Side-chain swaps in a minibinder against a Microvirga response regulator

The target is a response regulatory domain-containing protein from Microvirga, possibly one domain of a larger protein.

Target sequence: MFEDQSTVLLVEDEPLIRLFIAELLEDAGFRVVEAANAAEALVILAAGLNVNVLLTDIDMPFGGSGFELAQKVDKSWPEIEILIMSGRQWPAHGDLPPGAAFLAKPCPNEAIVSHVRSAAERTKRACQSGNAAYPPGEAAAKILPFPKSA

The starting binder, a 65-residue minibinder with three helices: PSREERFREALEELLKRVRRYSPEELEERIERLANAYAGADEEDKRYVREALDIKEEEYFRRIAQ

The predicted pose of the binder on its target:
């Protein structure tokens, strides 16, 4: 029996920053699916990709804010752990969706990895609880790799 | 896929997008990359510099007559 690799949906509009964060998370052992904006992220989620953690920047100039994305994901995919990165000072209480965590920028690489790992472990514990009622998405479909890697 | 190939793909995406930024957006994106440059380790700085050059060249192209 092999442990499945946790999947992170990374939403970042700056291509180079997105590459660096994706590499960081891949090196830490995660599968990373990239989106350049909220609209792409929602298309990916609506297509049924199994995502454990959403990591999104809140300040994106196209396709809506990361905050609005986080609110929609919290409502529509409540099992996804949500991490929001923001360069703003700490938002007033009530600005964050329930169940979302906040990462203040500038954020060290180690903090990004640590928060993503903690979020992924939380989803694994919730899924493995013997008494947890979870939707039977038991069509046990392994996510097929979208592109051929080789 | 090599890290160099992934970097080149990110630069190609940037080249396609840079002309679509408003002047205010372009200035903000230059500042974001400059901040990333200041915090980057030595190996990453050359990648960030190349991306900054693309944005700065577009900025100066627009203000040239």
């Amino acid at each position: 029996m092999f442990e499945d690799q946790s999947t992170v949906l990374l939403v970042e509009d700056e291509p180079l920053i997105r590459l660096f964060i994706a590499e960081l998370l891949e090196d830490a052992g995660f599968r990373v699916v990239e989106a350049a904006n909220a609209a792409e992220a929602l298309v990916i989620l609506a297509a049924g990709l199994n995502v454990n953690v959403l990591l999104t920047d809140i300040d994106m100039p196209f396709g809506g804010s990361g905050f609005e994305l986080a609110q929609k994901v919290d409502k529509s995919w409540p099992e996804i752990e949500i991490l929001i990165m923001s360069g703003r000072q700490w938002p007033a209480h009530g600005d964050l969706p329930p169940g979302a965590a906040f990462l203040a920028k500038p954020c060290p690489n180690e903090a990004i990895v640590s928060h993503v790992r903690s979020a992924a472990e939380r989803t694994k514990r919730a899924c493995q609880s013997g008494n947890a009622a979870y939707p039977p998405g038991e069509a046990a479909a392994k996510i097929l790799p979208f592109p051929k890697s080789a | 896929p090599s890290r160099e190939e992934r970097f080149r793909e990110a630069l190609e995406e940037l080249l396609k997008r840079v002309r679509r930024y408003s002047p205010e957006e372009l200035e903000e994106r230059i500042e974001r990359l400059a901040n990333a440059y200041a915090g980057a380790d030595e190996e990453d700085k050359r990648y960030v510099r190349e991306a900054l050059d693309i944005k700065e060249e577009e900025y100066f192209r627009r203000i040239a007559q």

The site centers on a target helix that exposes the nonpolar residues Pro15, Leu16, Ile17, Leu19 and Phe20. Acidic target residues border this patch, among them Asp13 and Glu14 in the preceding loop, Glu23 and Glu26 farther along the helix, and Glu34 on a strand.

All structures and outcomes here are computed predictions, with nothing measured in a lab. Each step makes one or more swaps in the binder and is compared with the working design, meaning the best one so far.

1. Q: Is predicted binding lost with Tyr21 to Arg, Arg29 to Val and Leu33 to Ala? A: Yes, it declines, and the starting design stays. Originally, the binder's loop residue Tyr21 rests on target Phe62. In helix 2, Arg29 forms a salt bridge with target Asp13 and touches Pro61, while Leu33 covers target Ile17. The variant cannot be placed reliably. Losing both charge pairing and nonpolar surface may be responsible, but no single swap can be blamed.

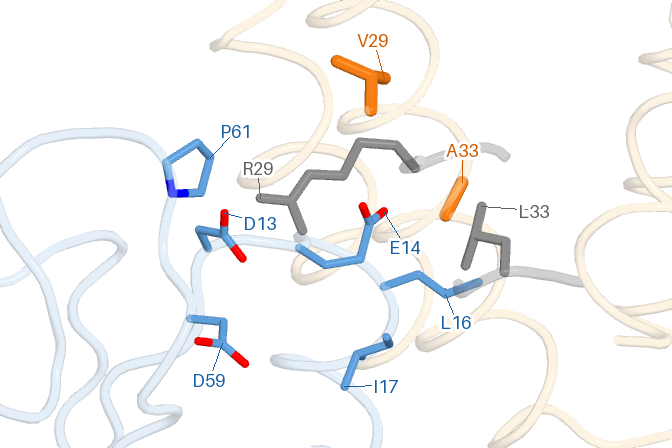
Arg29 to Val and Leu33 to Ala, laid onto the earlier pose near target Asp13, Ile17 and Pro61, with old side chains gray, new ones orange and target residues blue. Only one of the repeated predictions is pictured each time, with dashes for its possible hydrogen bonds; the text follows the consensus of the predictions, so the two can differ.

2. Q: If you try Ala36 to Gln, what outcome for binding would you anticipate? A: A large predicted improvement, and this becomes the working design. Ala36, in helix 2, has no steady partner, and glutamine only grazes target Pro106. The binder shifts, however: its Arg29 gains a salt bridge with target Glu14 and its Tyr37 settles on target Ile17, while Tyr21 and Arg29 leave target Phe62 and Pro61, respectively. The new seating probably matters more than glutamine's own contact.

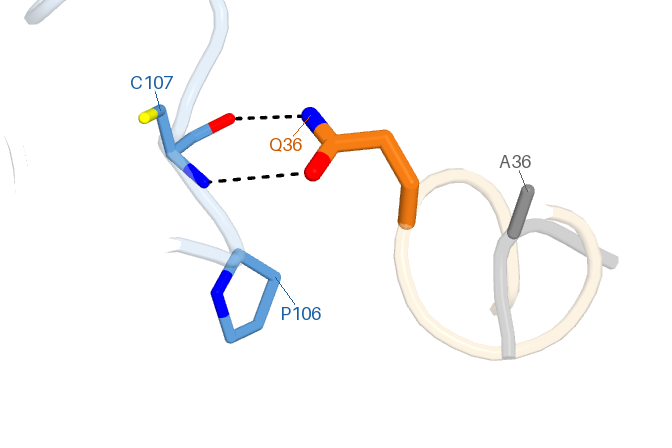
Ala36 to Gln beside target Pro106 and Cys107.

3. Q: Would the Ala51 to Lys variant outcompete the working design for the target? A: No, it is predicted to lose by a wide margin and is dropped. Ala51, in helix 3, sits against target Leu16, and with lysine no dependable pose emerges. A long, charged side chain probably fits poorly where a methyl group meets a nonpolar surface.

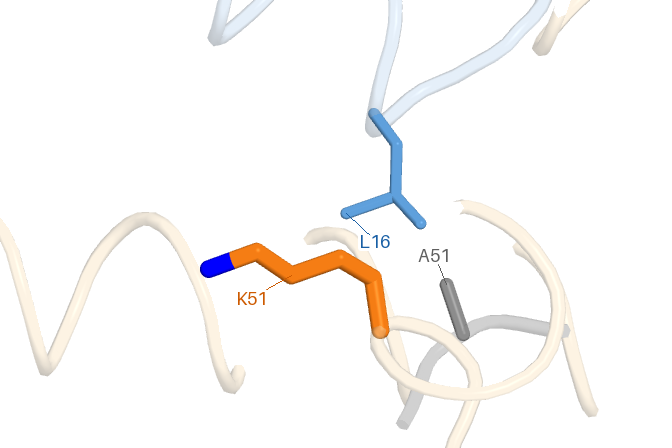
Ala51 to Lys beside target Leu16.

4. Q: Is the effect of Arg6 to Glu on predicted affinity positive, negative, or null? A: Strongly negative, so arginine stays. From helix 1, Arg6 lies against target Leu19 and forms salt bridges with target Glu26 and Glu34. The variant's placement is uncertain, but reversing the charge would be expected to turn that attraction into repulsion.

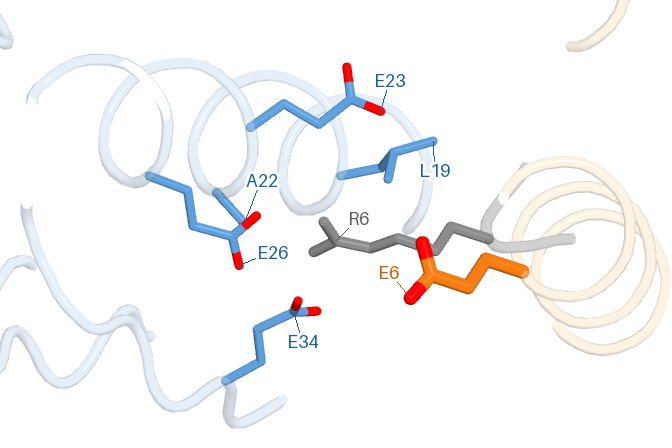
Arg6 to Glu, laid onto the earlier pose near target Leu19, Glu26 and Glu34.

5. Q: Is Tyr37 to Asp deleterious to binding of the target? A: Yes, it is predicted to be severely deleterious and is discarded. Tyr37, in helix 2, covers target Ile17 and Phe20, whereas the variant finds no convincing position. Aspartate likely fails because it replaces a broad ring with a charge that is costly to bury against nonpolar residues.

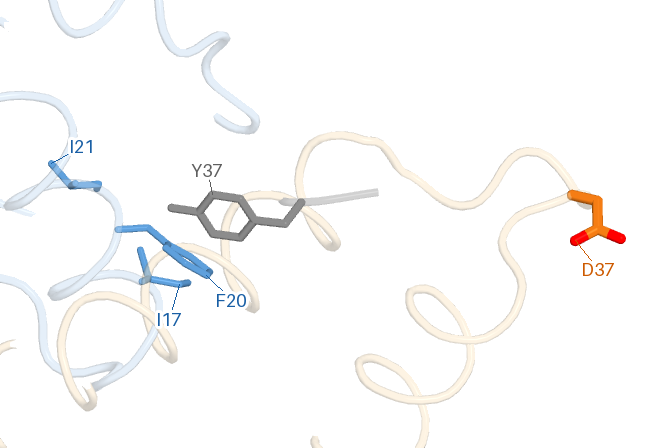
Tyr37 to Asp, laid onto the earlier pose near target Ile17, Phe20 and Ile21.

6. Q: Is the Arg17 to Tyr variant a stronger binder? A: No, it is predicted to bind about as well, and the working design is unchanged. Arg17, in helix 1, donates a hydrogen bond to the backbone of target Asp13 but sits near the like-charged target Arg18. Tyrosine makes no lasting contact, while binder Leu11 gains one with target Leu16. The lost bond may be offset by that packing and by reduced repulsion.

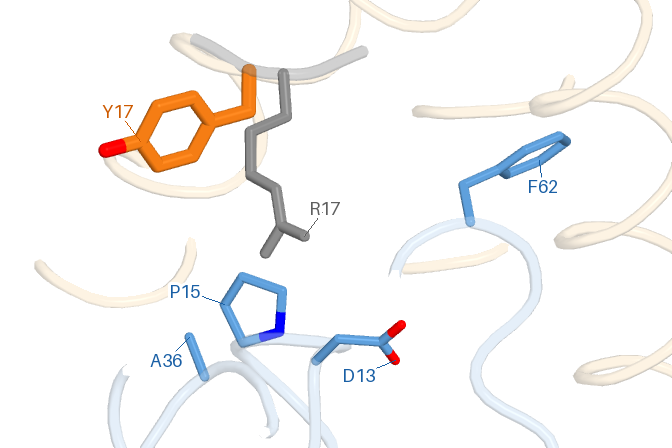
Arg17 to Tyr near target Asp13, Pro15 and Phe62.

7. Q: Is predicted binding lost with Arg32 to Val? A: No, it improves, and the swap is carried forward. Arg32, in helix 2, forms salt bridges with target Asp13 and Asp57 but lies close to the positive target Lys105. Valine merely brushes target Arg88. Elsewhere, binder Leu11 meets target Leu16, and binder Asp41 hydrogen-bonds to the side chain and backbone of target Asn109. A compact, neutral residue may seat better among these mixed charges, even at the cost of salt bridges.

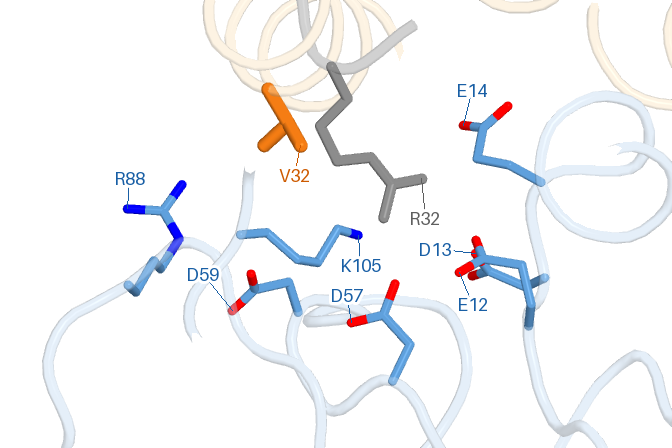
Arg32 to Val near target Asp13, Asp57, Arg88 and Lys105.

8. Q: If you try Val32 to Phe, what would you anticipate for binding? A: A predicted decline, so valine stays. Where valine hardly reaches target Arg88, the ring presses on both Arg88 and Pro61, but binder Glu43 loses its hydrogen bond to target Asn109. Together with step 7, this suggests that position 32 suits a small side chain, even though larger ones touch more of the target.

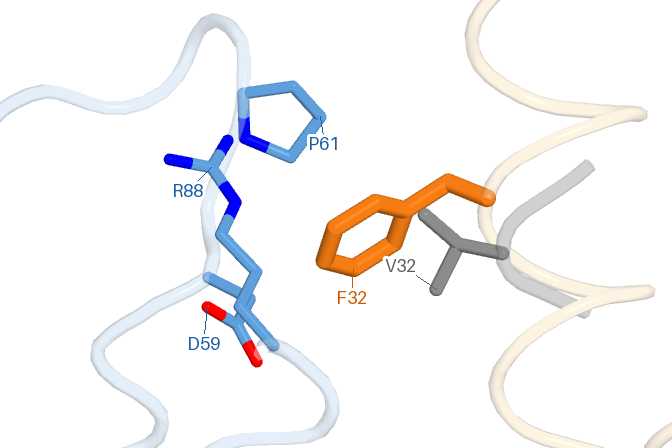
Val32 to Phe near target Asp59, Pro61 and Arg88.

9. Q: Would the Arg17 to Met variant outcompete the working design? A: No, it is expected to lose and is set aside. Methionine rests on target Pro15 and gives up the hydrogen bond to target Asp13. Binder Tyr21 replaces Glu25 and Glu28 against target Phe62, and binder Arg3 loses its salt bridge with target Asp27. Since tyrosine drops the same hydrogen bond without penalty, these wider changes may be the better explanation.

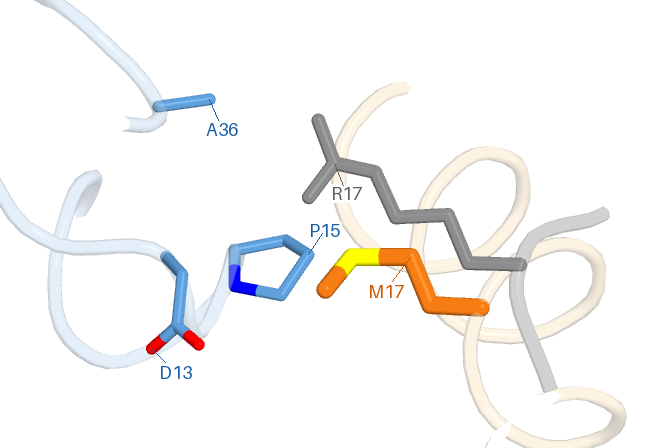
Arg17 to Met near target Asp13, Pro15 and Ala36.

10. Q: Is the joint effect of Phe7 to Leu, Leu14 to Ser and Val32 to Phe on modelled affinity positive, negative, or null? A: Strongly negative, and none is kept. In helix 1, Phe7 spans target Leu16 and Leu19, while leucine reaches only Leu19. Ser14 still meets target Pro15, and Phe32 leans on target Arg88. Binder Asp41 lets go of target Asn109, and binder Glu28 leaves target Phe62. Thinner nonpolar cover may contribute, though Phe32 is already unfavorable alone.

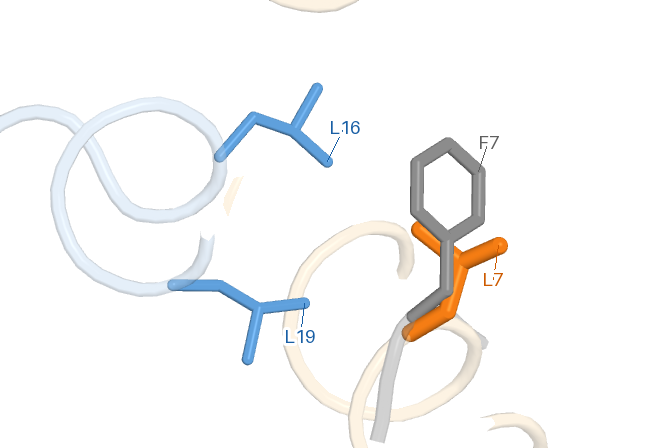
Phe7 to Leu beside target Leu16 and Leu19.

11. Q: Are Arg29 to Glu, Gly39 to His and Glu43 to Leu together deleterious to binding? A: Yes, the predicted harm is large, and the working design stands. Arg29's salt bridges with target Asp13 and Glu14 give way to a negative charge beside Glu14. His39 sits more fully on target Pro106 than glycine does, while Leu43, in helix 3, loses the hydrogen bond to target Asn109. The charge reversal is a plausible cause, but it is not tested alone.

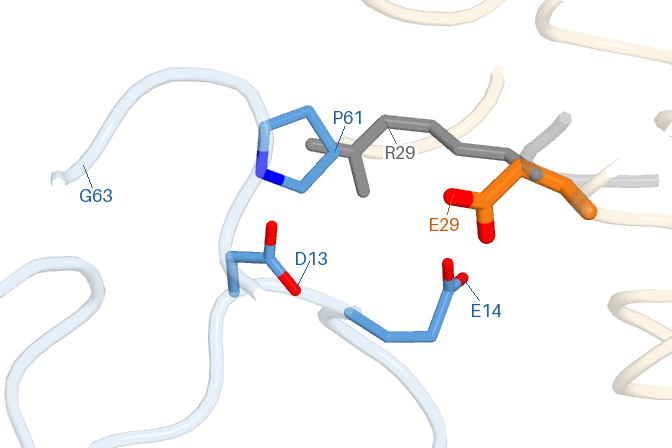
Arg29 to Glu near target Asp13, Glu14 and Pro61.

12. Q: Is the Leu11 to Phe variant a stronger binder? A: No, it is predicted to be much weaker and is dropped. Leu11, in helix 1, nestles against target Leu16, which the larger ring only skims. Binder Glu28 leaves target Phe62, and hydrogen bonds from binder Asp41 and Glu43 to target Asn109 are lost. The ring may be too bulky here, disturbing the fit farther away.

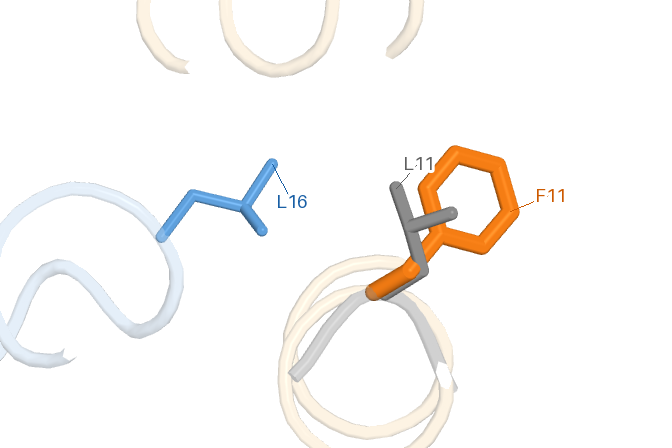
Leu11 to Phe beside target Leu16.

13. Q: Is predicted binding lost with Arg6 to Asn, Glu25 to Gln and Glu43 to Ser? A: Yes, it declines, so these swaps are left behind. Asn6 still touches target Leu19 but lacks the salt bridges to target Glu26 and Glu34. In helix 2, Glu25's packing against target Phe62 fades to glancing contact with Pro61 and Phe62. Ser43 keeps a hydrogen bond to target Asn109, while binder Leu33 loses target Ile17. A cost from removing Arg6 would agree with step 4, though the other swaps may contribute.

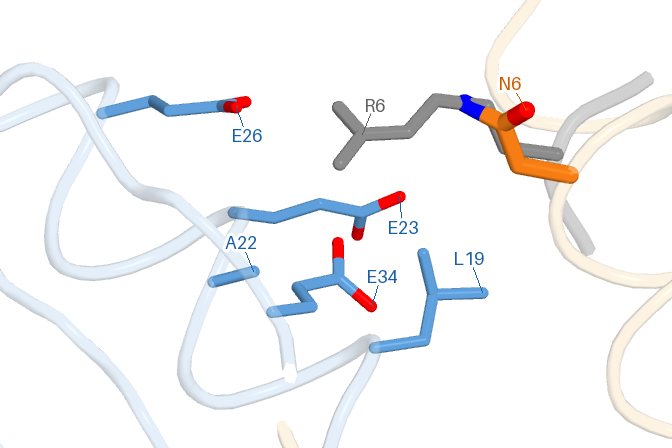
Arg6 to Asn near target Leu19, Glu26 and Glu34.

14. Q: If you try Phe7 to Met, Glu25 to Leu and Val48 to Tyr, what would you anticipate? A: A steep decline in predicted binding, and none is adopted. Met7 trades target Leu16 for Phe20, Leu25 moves from target Phe62 to Pro61, and Tyr48, in helix 3, meets target Phe20 instead of Ile17. The binder shifts, breaking the salt bridges from its Arg3 and Arg6 to target Asp27 and Glu26. Shape seems to matter as well as nonpolar character, although the responsible swap is unclear.

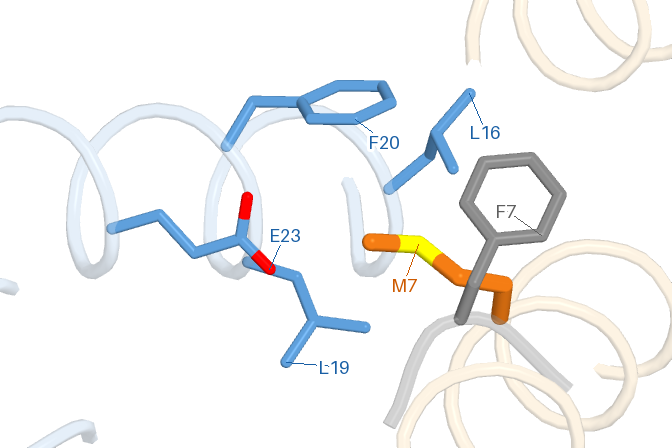
Phe7 to Met near target Leu16, Leu19 and Phe20.

15. Q: Would the Arg29 to Tyr variant outcompete the working design? A: No, it is predicted to fall far behind, so arginine remains. Tyrosine hydrogen-bonds to target Asp13 and lies against it and Pro61, but the salt bridges to target Asp13 and Glu14 vanish. Binder Leu33 and Ala51 also lose target Ile17 and Leu16, though binder Leu14 picks up the latter. This lone swap suggests that a neutral hydrogen bond cannot replace positive charge at this acidic loop.

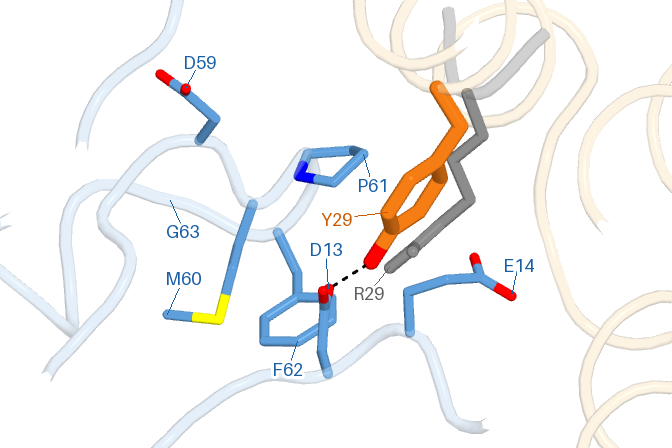
Arg29 to Tyr near target Asp13, Glu14 and Pro61.

16. Q: Is the joint effect of Leu11 to Val, Asp44 to Arg and Glu50 to Val on predicted affinity positive, negative, or null? A: Positive, and all three enter the working design. Val11 keeps the contact with target Leu16. In helix 3, Arg44 stays against target Phe20 and adds hydrogen bonds to target Asn109 and the Cys107 backbone, while Val50 covers target Leu16, which glutamate scarcely reaches. Binder Glu43 moves from target Asn109 to Phe20, and binder Asp41 loses its bond to the Asn109 backbone. Arginine's reach and Val50's nonpolar surface may both help, but neither is isolated.

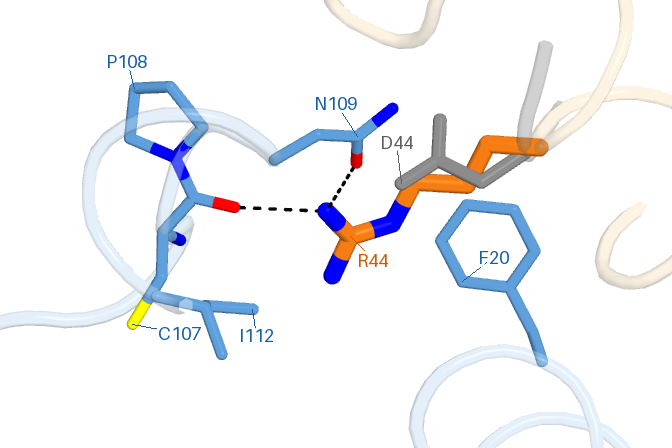
Asp44 to Arg near target Phe20, Cys107 and Asn109.

17. Q: Are Arg3 to Lys, Glu28 to Leu and Arg29 to Phe together deleterious to binding? A: Yes, they are predicted to be deleterious and are not kept. Arg3, in helix 1, lies on target Glu23 and pairs with Asp27, while lysine only grazes them. Leu28 loses glutamate's salt bridge to target Arg88. Phe29 exchanges the salt bridges with target Asp13 and Glu14 for contact with Pro61 and Phe62. The added packing apparently fails to repay the lost charge pairing.

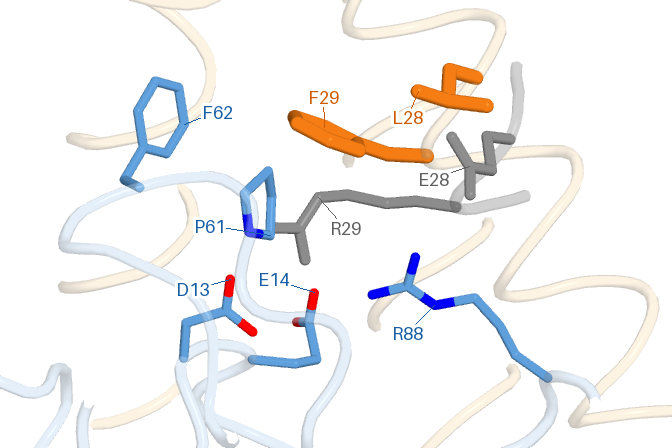
Arg29 to Phe and Glu28 to Leu near target Asp13, Glu14, Phe62 and Arg88.

The best design overall comes from step 16 and is predicted to bind far better than the start, with a confidently modelled interface. It carries Leu11 to Val, Arg32 to Val, Ala36 to Gln, Asp44 to Arg and Glu50 to Val.

Final sequence: PSREERFREAVEELLKRVRRYSPEELEERIEVLANQYAGADEERKRYVRVALDIKEEEYFRRIAQ

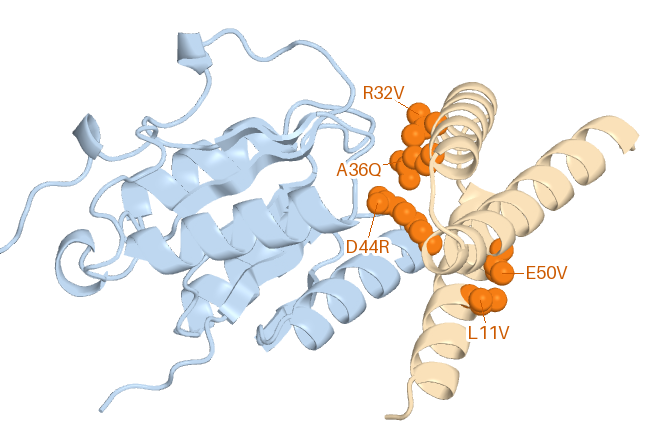
The final complex, with the target pale blue, the binder pale orange and side chains that differ from the start as orange spheres.

The predictions favor a closely fitted nonpolar cover over target Pro15, Leu16, Ile17, Leu19 and Phe20, supplied by binder Phe7, Ala10, Val11, Leu14, Leu33, Tyr47, Val48, Val50 and Ala51. Around it, they favor binder arginines facing the target's acids, most clearly Arg6 at Glu26 and Glu34, and Arg29 at Asp13 and Glu14. Binder Gln36 and the compact Val32 each help despite little direct contact. Binder Arg44 reaches target Cys107 and Asn109, though its support comes only from a combined step.

They weigh against removing the positive charge at binder positions 6 and 29, placing aspartate at 37 or lysine at 51 against the nonpolar patch, and fitting a bulky phenylalanine at 11 or 32.